# Reading a minibinder interface on riboflavin kinase

The surface in question is a patch of helices and loops on riboflavin kinase from an unclassified Cenarchaeum. An 88-residue minibinder covers it with side chains from its second, third and fourth helices. All the structures and binding effects described here are computed, and none has been measured.

Target sequence, possibly one domain of the protein: MATLKIHHLMTLAHLMTLGCQNGFVPVTTLTLGRAVGVSQQAASSHLAELESSGLIQREAKGRGRHIRVTKKGHAEVMRVSSILNNAVQHKPRSATLRGRIVSGVGEGAYYMSLPGYITQFCAKIDLTPFPGTLNVQLDTESARTISGVEDFPSVLIEGFSDGQRTYGWVRCYPIRILPDINCYMIRLERTHHDPCIMEIISDVHLRTRANISDGSQITVSILAES

Starting binder sequence: MSKEEKIEIARKELKEAFKEAKKEKPSPETFSEVLKSLAKLAIKLNSEDMFKQYQELYERASKEEEFEKQFEKLMSYEENFKKYIEEK

Here is the predicted structure of the unmutated complex.
């Protein structure tokens, strides 16, 4: 873990206003320094620190450098944004998220079948996960909301060891898509999550039960109370 | 209730879940009951071999995009799990 310092946050945020989270954008240390209120030398140093921390990538093109904010860098800004937003206003206890169904990358399926996880899913939330996760590409507003997900009730599935390797924790947040369907959004300790993707588990095949497919628009409620 | 009695209940539940799944057209609920019964028995038996069979089924089913094909995959594993239902 790297602690995000103020100048790192300011630099990342400015890069995102230029669209750097969407691709490589030409950026000079002169214009960056003026935008964030530091010298050109400081701006150059801050970029090097961000790159070494994996929060941006740089490449040389033509007469200058092009900069992209990585998924890790994007997630750090979204996390701080949520903290600041919570500090200045009364946060609602529940939230509505919107997005569309996308194909998953399949990383969660193997973990959901491990004995150390299955035992805890059954004991702690009375859930036997249906094979596969439902993945939702969130709109921008929803991605911002979910960056503050730590404020919502959750159940911790503890990490464990099988004697050969260790496995990280999984955090389950109760959600609702349809009445009477037992659903959770999951976050995994050891996966760098995409702030725009929500992974959902349930004990039923959600696509069939909710009559949805890739590209379907979906609304999800994060539950504030059990 | 003894551990052996809890295991026998879990065996009967799994046997009944597969039986019910064959009677009705595929539904998310019947699929869920079979998986739940499988997981419960595997946990109570603490059987490494059964967990490996469960994991293989889970992974293969998760790769199917259509529910009916996922259900077919589940039912194709019934024979693999029979020995755990019929153990003494």
């Amino acid at each position: 873990m790297a602690t995000l310092k103020i100048h790192h946050l300011m630099t990342l945020a400015h890069l995102m206003t230029l669209g750097c989270q969407n691709g490589f954008v030409p950026v000079t240390t002169l214009t960056l320094g003026r935008a964030v209120g530091v010298s050109q030398q400081a701006a150059s140093s801050h970029l090097a620190e961000l790159e070494s921390s994996g929060l941006i990538q740089r490449e040389a093109k033509g007469r200058g450098r092009h900069i992209r904010v990585t998924k890790k860098g994007h997630a750090e800004v979204m996390r701080v944004s949520s903290i600041l937003n919570n500090a200045v206003q009364h946060k609602p206890r529940s939230a509505t998220l919107r997005g569309r169904i996308v194909s998953g990358v399949g990383e969660g399926a193997y973990y959901m079948s491990l004995p150390g996880y299955i035992t805890q899913f059954c004991a702690k939330i009375d859930l036997t996960p249906f094979p596969g996760t439902l993945n939702v590409q969130l709109d921008t507003e929803s991605a911002r909301t979910i960056s503050g997900v730590e404020d919502f009730p959750s159940v911790l599935i503890e990490g464990f060891s099988d004697g050969q390797r260790t496995y990280g924790w999984v955090r389950c947040y109760p959600i609702r898509i349809l009445p009477d369907i037992n659903c959770y959004m999951i976050r995994l300790e050891r996966t760098h999550h995409d702030p725009c993707i929500m992974e959902i588990i349930s004990d039923v095949h959600l696509r069939t039960r909710a009559n949805i497919s890739d590209g379907s628009q979906i609304t999800v409620s994060i539950l504030a109370e059990s | 209730m003894s551990k052996e009695e809890k295991i026998e209940i879990a065996r009967k539940e799994l046997k009944e879940a597969f039986k019910e799944a064959k009677k009705e057209k595929p539904s998310p609920e019947t699929f869920s009951e079979v998986l739940k019964s499988l997981a419960k028995l595997a946990i109570k038996l603490n059987s490494e071999d059964m967990f490996k069979q469960y994991q293989e089924l889970y992974e293969r089913a998760s790769k199917e995009e259509e529910f009916e094909k996922q259900f077919e995959k589940l039912m194709s594993y019934e024979e693999n799990f029979k020995k755990y239902i019929e153990e003494k």

The patch has three parts. A central loop runs from T128 to P131 and offers both nonpolar rings and backbone groups able to form hydrogen bonds. It is flanked by a mostly helical stretch from A109 to C122, and by a more polar edge from D203 to R209. Each mutant is made from the working design, meaning the best design so far, and is judged against it. Substitutions always refer to the binder.

## Helix 2 along the helical stretch and central loop

Honestly, the A39D+I43V mutant looks like a big step backward in predicted binding. In the working design, binder A39 only grazes target I118, C122 and T128, while binder I43 rests against target C122. The mutant cannot be placed reliably on the target, so there are no new contacts to read.

Aspartate is costly to strip of water, and it may be poorly suited to a spot with no positive partner among its target neighbors. Valine also shortens the side chain that meets target C122. Either change could be responsible, and neither is kept.

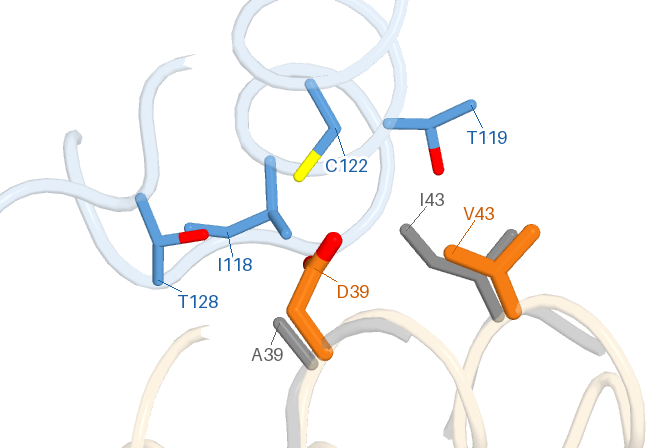
A39D+I43V is laid onto the earlier design's pose, with old side chains in gray, new ones in orange and target I118, T119, C122 and T128 in blue. In every panel, a dashed line is a polar contact in that particular model; the discussion ignores those that don't recur across predictions.

Our model estimates that F31I+K36L sharply diminishes binding. Binder F31 starts out against target F130 and P131, and binder K36 brushes target D126 and T128. After the substitutions, no dependable arrangement of the complex emerges. The mutant gives up both an aromatic ring at the central loop and a positive charge near a target aspartate, and this comparison cannot separate the two. The starting sequence remains the working design.

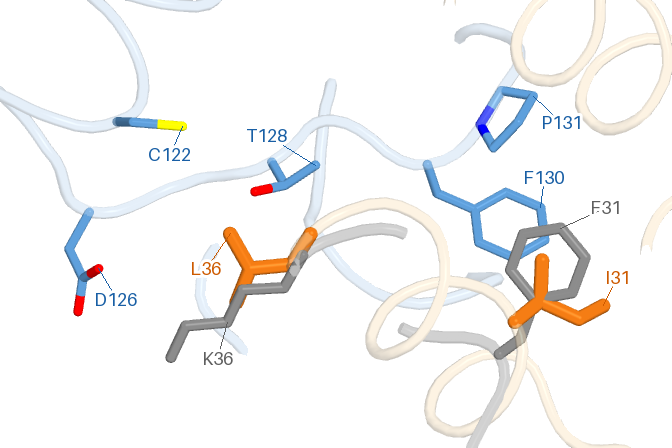
F31I+K36L is laid onto the earlier design's pose beside target C122, D126, T128, F130 and P131.

## Helices 3 and 4 around the central loop

The way I see it, Y58Q is a heavy loss for predicted binding. Binder Y58, on helix 3, lies against target A109, M112 and S113 as well as P129, F130 and P131. It also forms hydrogen bonds to the backbone of target P129 and F130. With glutamine, the binder's position becomes uncertain. Glutamine can form hydrogen bonds too, so the missing ingredient may be nonpolar surface. The substitution is dropped.

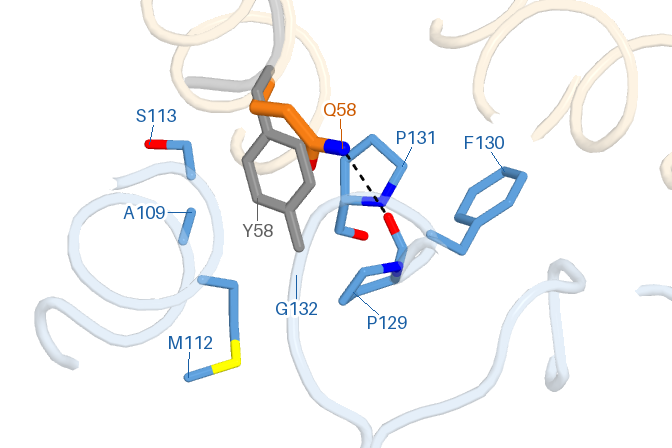
Y58Q is shown with target A109, M112, S113 and the loop from P129 to G132.

Swapped into the working design, I43V+F67D is predicted to impair binding severely. Binder position 43 shifts its contact from target C122 to T119. On helix 4, binder F67 lies against target F130 and H205, whereas the aspartate replacing it finds no lasting partner. Binder Q70 also loses touch with target F130.

New contacts appear, from binder S32 to target F130 and from binder K36 to target D203, but they do not compensate. Replacing a ring with a charge next to target F130 is a plausible cause, although the valine may contribute. Neither substitution goes forward.

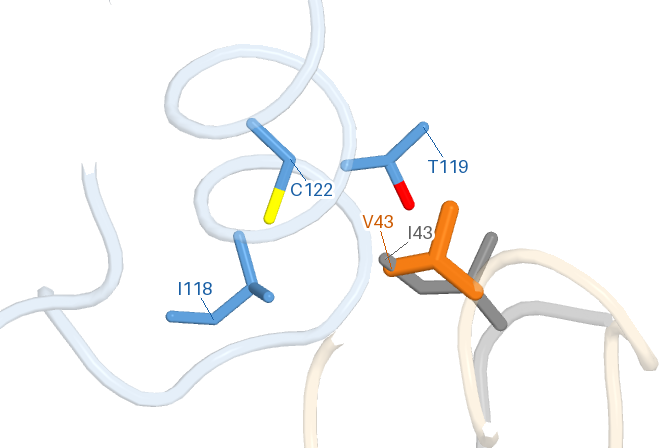
The I43V substitution is shown with target I118, T119 and C122.

Y58R is likely a major setback for computed binding. The tyrosine's bridge between the helical stretch and the central loop gives way to a complex with no well-defined geometry. Arginine has plenty of reach, but it brings a charge to a site lined by uncharged target residues. Together with the glutamine result, this suggests that a strongly polar side chain is unwelcome here. The working design is unchanged.

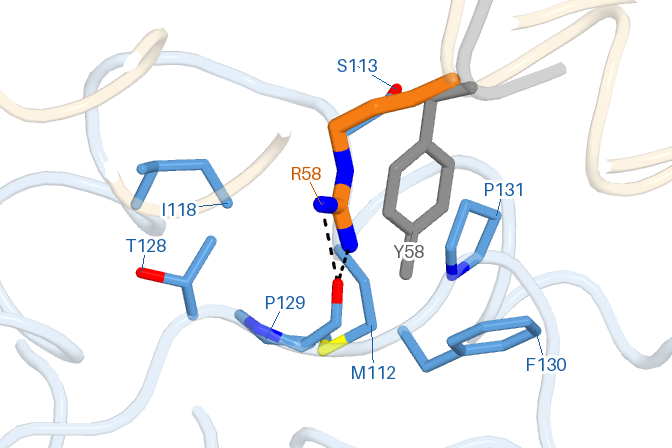
Y58R is shown with target M112, S113, I118 and the loop from T128 to P131.

## Helices 2 and 3 across the patch

Honestly, the K36R+F51W mutant looks like an improvement in predicted binding. Binder F51, on helix 3, contacts target P115, and tryptophan holds that contact while extending to target I118. Binder position 36 stays marginal: lysine skims target D126 and T128, and arginine skims only T128.

A larger ring covering more of a nonpolar surface is an attractive explanation. Without either substitution on its own, however, the gain belongs to the pair. Both enter the working design.

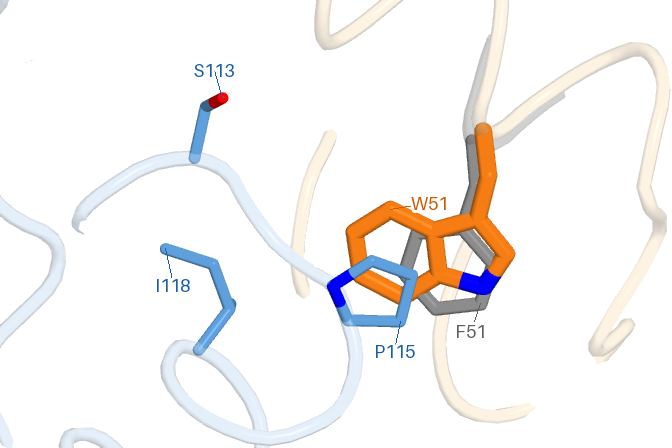
The F51W substitution is shown with target S113, P115 and I118.

Our model estimates that L35E+Y54T greatly weakens binding. In the working design, binder L35 sits against target T128 and P131, and binder Y54 leans on target I118. The mutant yields no trustworthy placement. Glutamate puts a negative charge beside the central loop, while threonine removes a broad ring from a hydrophobic neighbor. Either could unsettle the interface, and both are discarded.

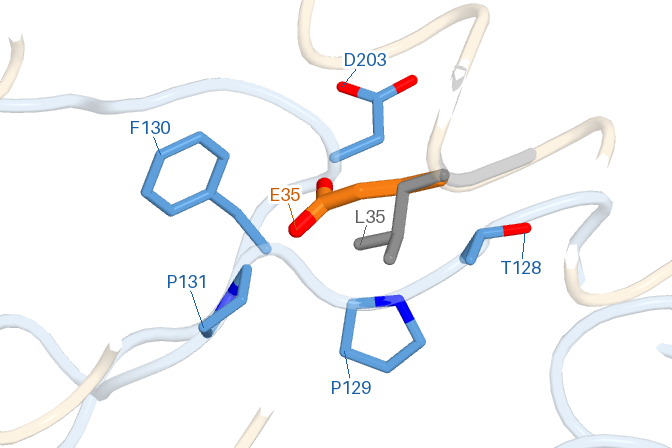
L35E is laid onto the earlier design's pose near target T128, P129, F130, P131 and D203.

The way I see it, P28F+I43N is a large loss for modelled binding. Binder P28 touches target T208, and phenylalanine spreads across V204, H205, T208 and R209. Asparagine at binder position 43 meets target T119 in place of C122.

Meanwhile, the salt bridge from binder E29 to target R209 disappears. So do the contact of binder L35 with target T128 and the hydrogen bond from binder Q70 to target H205. The bulky ring may displace helix 2, or the polar asparagine may be a poor replacement for isoleucine. A substituted residue can gain neighbors while the interface as a whole suffers, and this mutant is set aside.

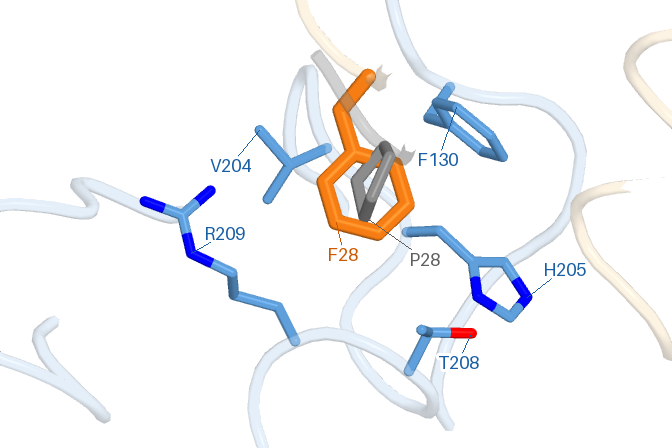
The P28F substitution is shown with target F130, V204, H205, T208 and R209.

Swapped into the working design, Y58L is predicted to boost binding. Leucine retains contact with target S113 and P131 but gives up A109, M112, P129 and F130, including the hydrogen bond to the F130 backbone. Binder L35 and A61 ease away from target P131, and binder Q70 loses its hydrogen bond to target H205. On the polar edge, binder P28 gains target V204 and R209, and binder F67 gains target T208.

The local contacts alone do not explain the gain. Perhaps the smaller side chain lets the binder settle more comfortably against that edge. Leucine, unlike glutamine and arginine, is nonpolar, so the substitutions at position 58 together suggest that hydrophobic character matters more than the ring or its hydrogen bonding. Y58L is carried forward.

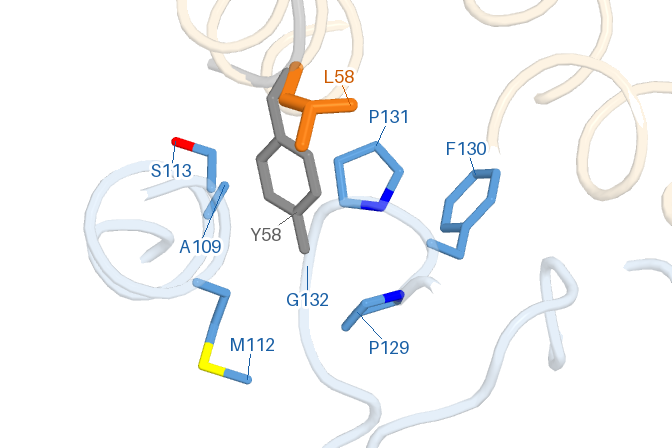
Y58L is shown with target A109, M112, S113 and the loop from P129 to G132.

## From the central loop out to the helical stretch

S62D is likely a serious setback for predicted binding. Binder S62, on helix 3, rests on target P131. Aspartate instead forms a hydrogen bond with target H205 and engages target R207 through a salt bridge, a backbone hydrogen bond and close contact. These interactions sound favorable, but they belong to a different placement of the binder. The charge may be unwelcome beside target P131, with the alternative arrangement a poor substitute. Serine stays.

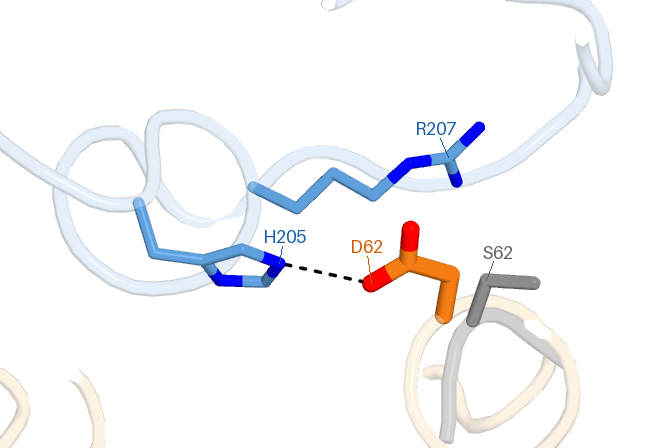
S62D is shown with target H205 and R207, with the old binder laid onto the new pose.

Honestly, the I43W mutant looks like a long step backward in computed binding. Isoleucine fits against target C122, whereas tryptophan leaves the binder without a credible position. Both side chains are hydrophobic, so size or shape is the likelier problem. The earlier valine and asparagine mutants are consistent with a preference for isoleucine, though each carries a second substitution. Binder I43 is retained.

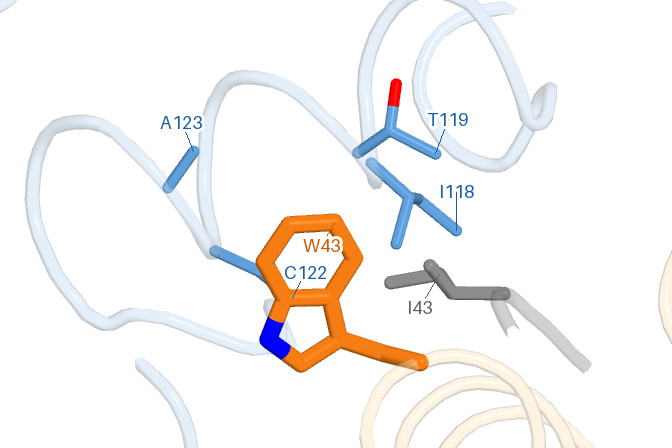
I43W is shown with target I118, T119, C122 and A123.

Our model estimates that Q55H markedly reduces binding. Binder Q55, on helix 3, contacts target S113. Histidine reaches target Y110 and L114 and forms hydrogen bonds to both the backbone and the side chain of target S113. These contacts do not account for the loss, a reminder that added hydrogen bonds are no guarantee of a better prediction. The working design keeps glutamine.

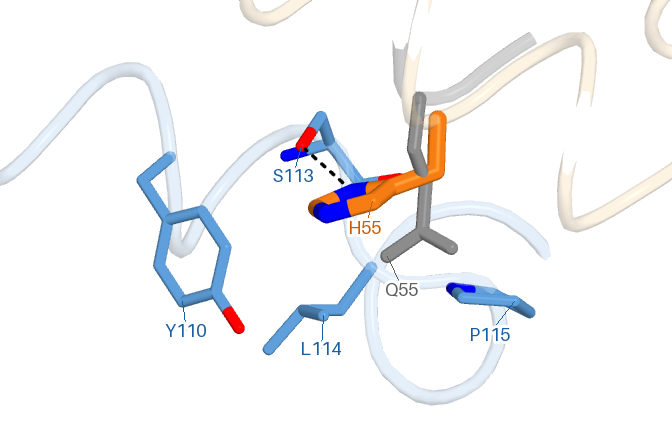
Q55H is shown with target Y110, S113, L114 and P115.

## Helix 2 between the polar edge and central loop

The way I see it, S32D is a steep loss for expected binding. Binder S32 forms a hydrogen bond to the backbone of target D203, and with aspartate the complex can no longer be modelled with confidence. Serine's hydroxyl can donate a hydrogen bond, which a charged carboxylate cannot. The new side chain would also sit near the negative charge of target D203, so repulsion is a reasonable inference. The substitution is not kept.

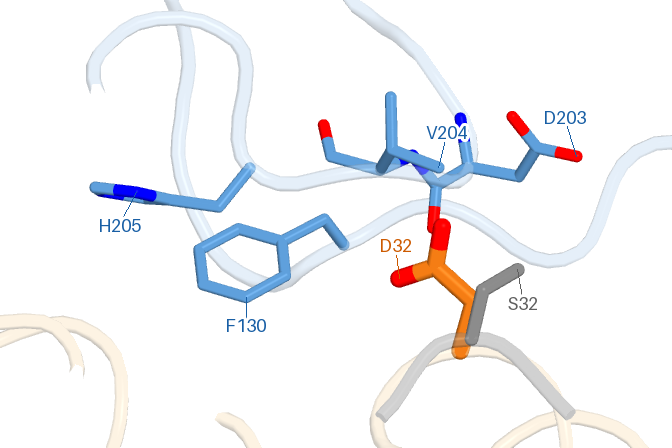
S32D is laid onto the earlier design's pose beside target F130, D203, V204 and H205.

Swapped into the working design on its own, F31I is predicted to impair binding badly. Phenylalanine spans target F130 and P131, while isoleucine reaches only F130. Binder L35 and A61 regain target P131, but binder P28 loses target R209 and binder F67 loses target F130.

A flat ring probably covers this loop in a way that a shorter, branched side chain cannot. The result also suggests that F31I could have been enough to cause the earlier F31I+K36L loss, although the surrounding design now differs. Binder F31 stays.

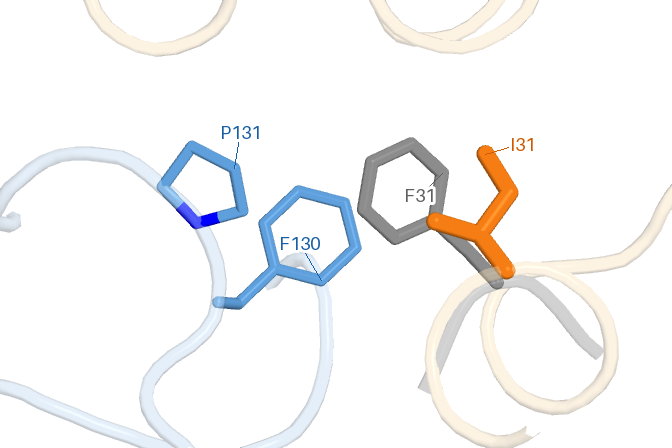
F31I is shown with target F130 and P131.

L35N is likely an improvement in predicted binding. In the working design, binder L35 only brushes the target loop from T128 to P131. Asparagine settles against target T128 and forms a hydrogen bond to the backbone of P129. Nearby, binder S32 gains a hydrogen bond to the side chain of target D203.

A loosely engaged hydrophobic group seems to have been traded for a specific polar interaction. Asparagine's neutral amide can donate to a backbone carbonyl, which the glutamate in L35E+Y54T cannot, though that mutant's second substitution clouds the comparison. L35N joins the working design.

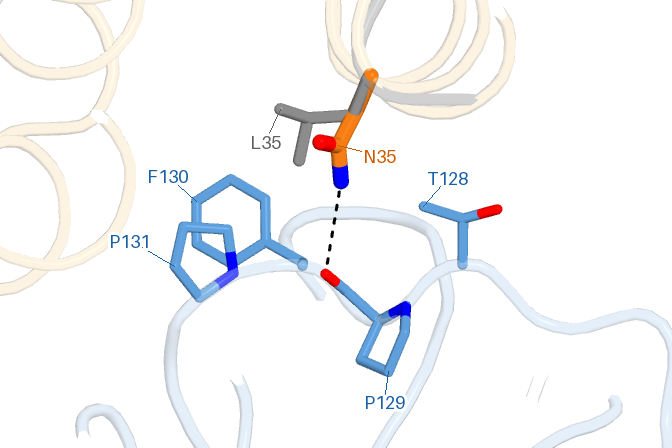
L35N is shown with target T128, P129, F130 and P131.

## The interface as a whole

The best design overall carries L35N+K36R+F51W+Y58L. It is predicted to bind far better than the starting design, and its interface is modelled with confidence.

Final binder sequence: MSKEEKIEIARKELKEAFKEAKKEKPSPETFSEVNRSLAKLAIKLNSEDMWKQYQELLERASKEEEFEKQFEKLMSYEENFKKYIEEK

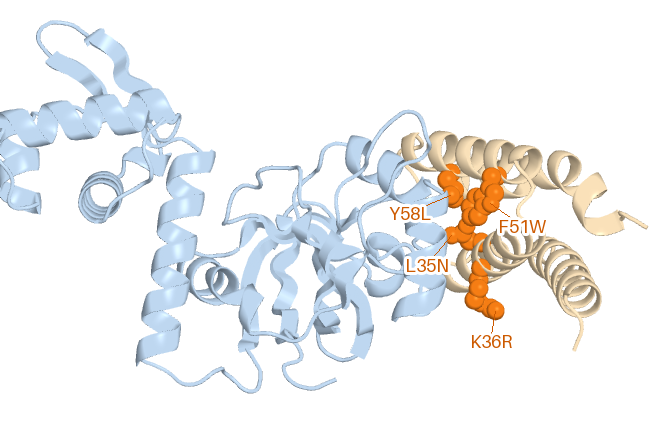
The whole final complex is shown with the target in pale blue, the binder in pale orange and the side chains of L35N, K36R, F51W and Y58L as orange spheres.

At the central loop, the predictions favor nonpolar cover for target F130 and P131. That means an aromatic ring at binder position 31 and a hydrophobic side chain at 58, with leucine preferred to tyrosine. A small, neutral serine suits binder position 62, and asparagine at 35 pairs with the loop's backbone. Binder F67 and Q70 also lie against target F130, although the evidence for F67 comes from a double mutant and Q70 is untested.

Along the helical stretch, the predictions favor isoleucine at binder position 43 against target C122, and glutamine at 55, which ends up beside target P115. Tryptophan at binder position 51 covers target P115 and I118, and is favored in company with arginine at 36. At the polar edge, the preferred arrangement keeps binder P28 against target V204, T208 and R209, binder E29 in a salt bridge with target R209, and binder S32 hydrogen-bonded to target D203.

The clearest things to avoid in the binder are aspartate at 32 or 62, glutamine or arginine at 58, isoleucine at 31, tryptophan at 43 and histidine at 55. Acidic side chains at 35, 39 and 67 are also suspect, though each appears only alongside another substitution. On this surface, the predictions favor well-fitted nonpolar side chains supported by neutral hydrogen-bonding groups.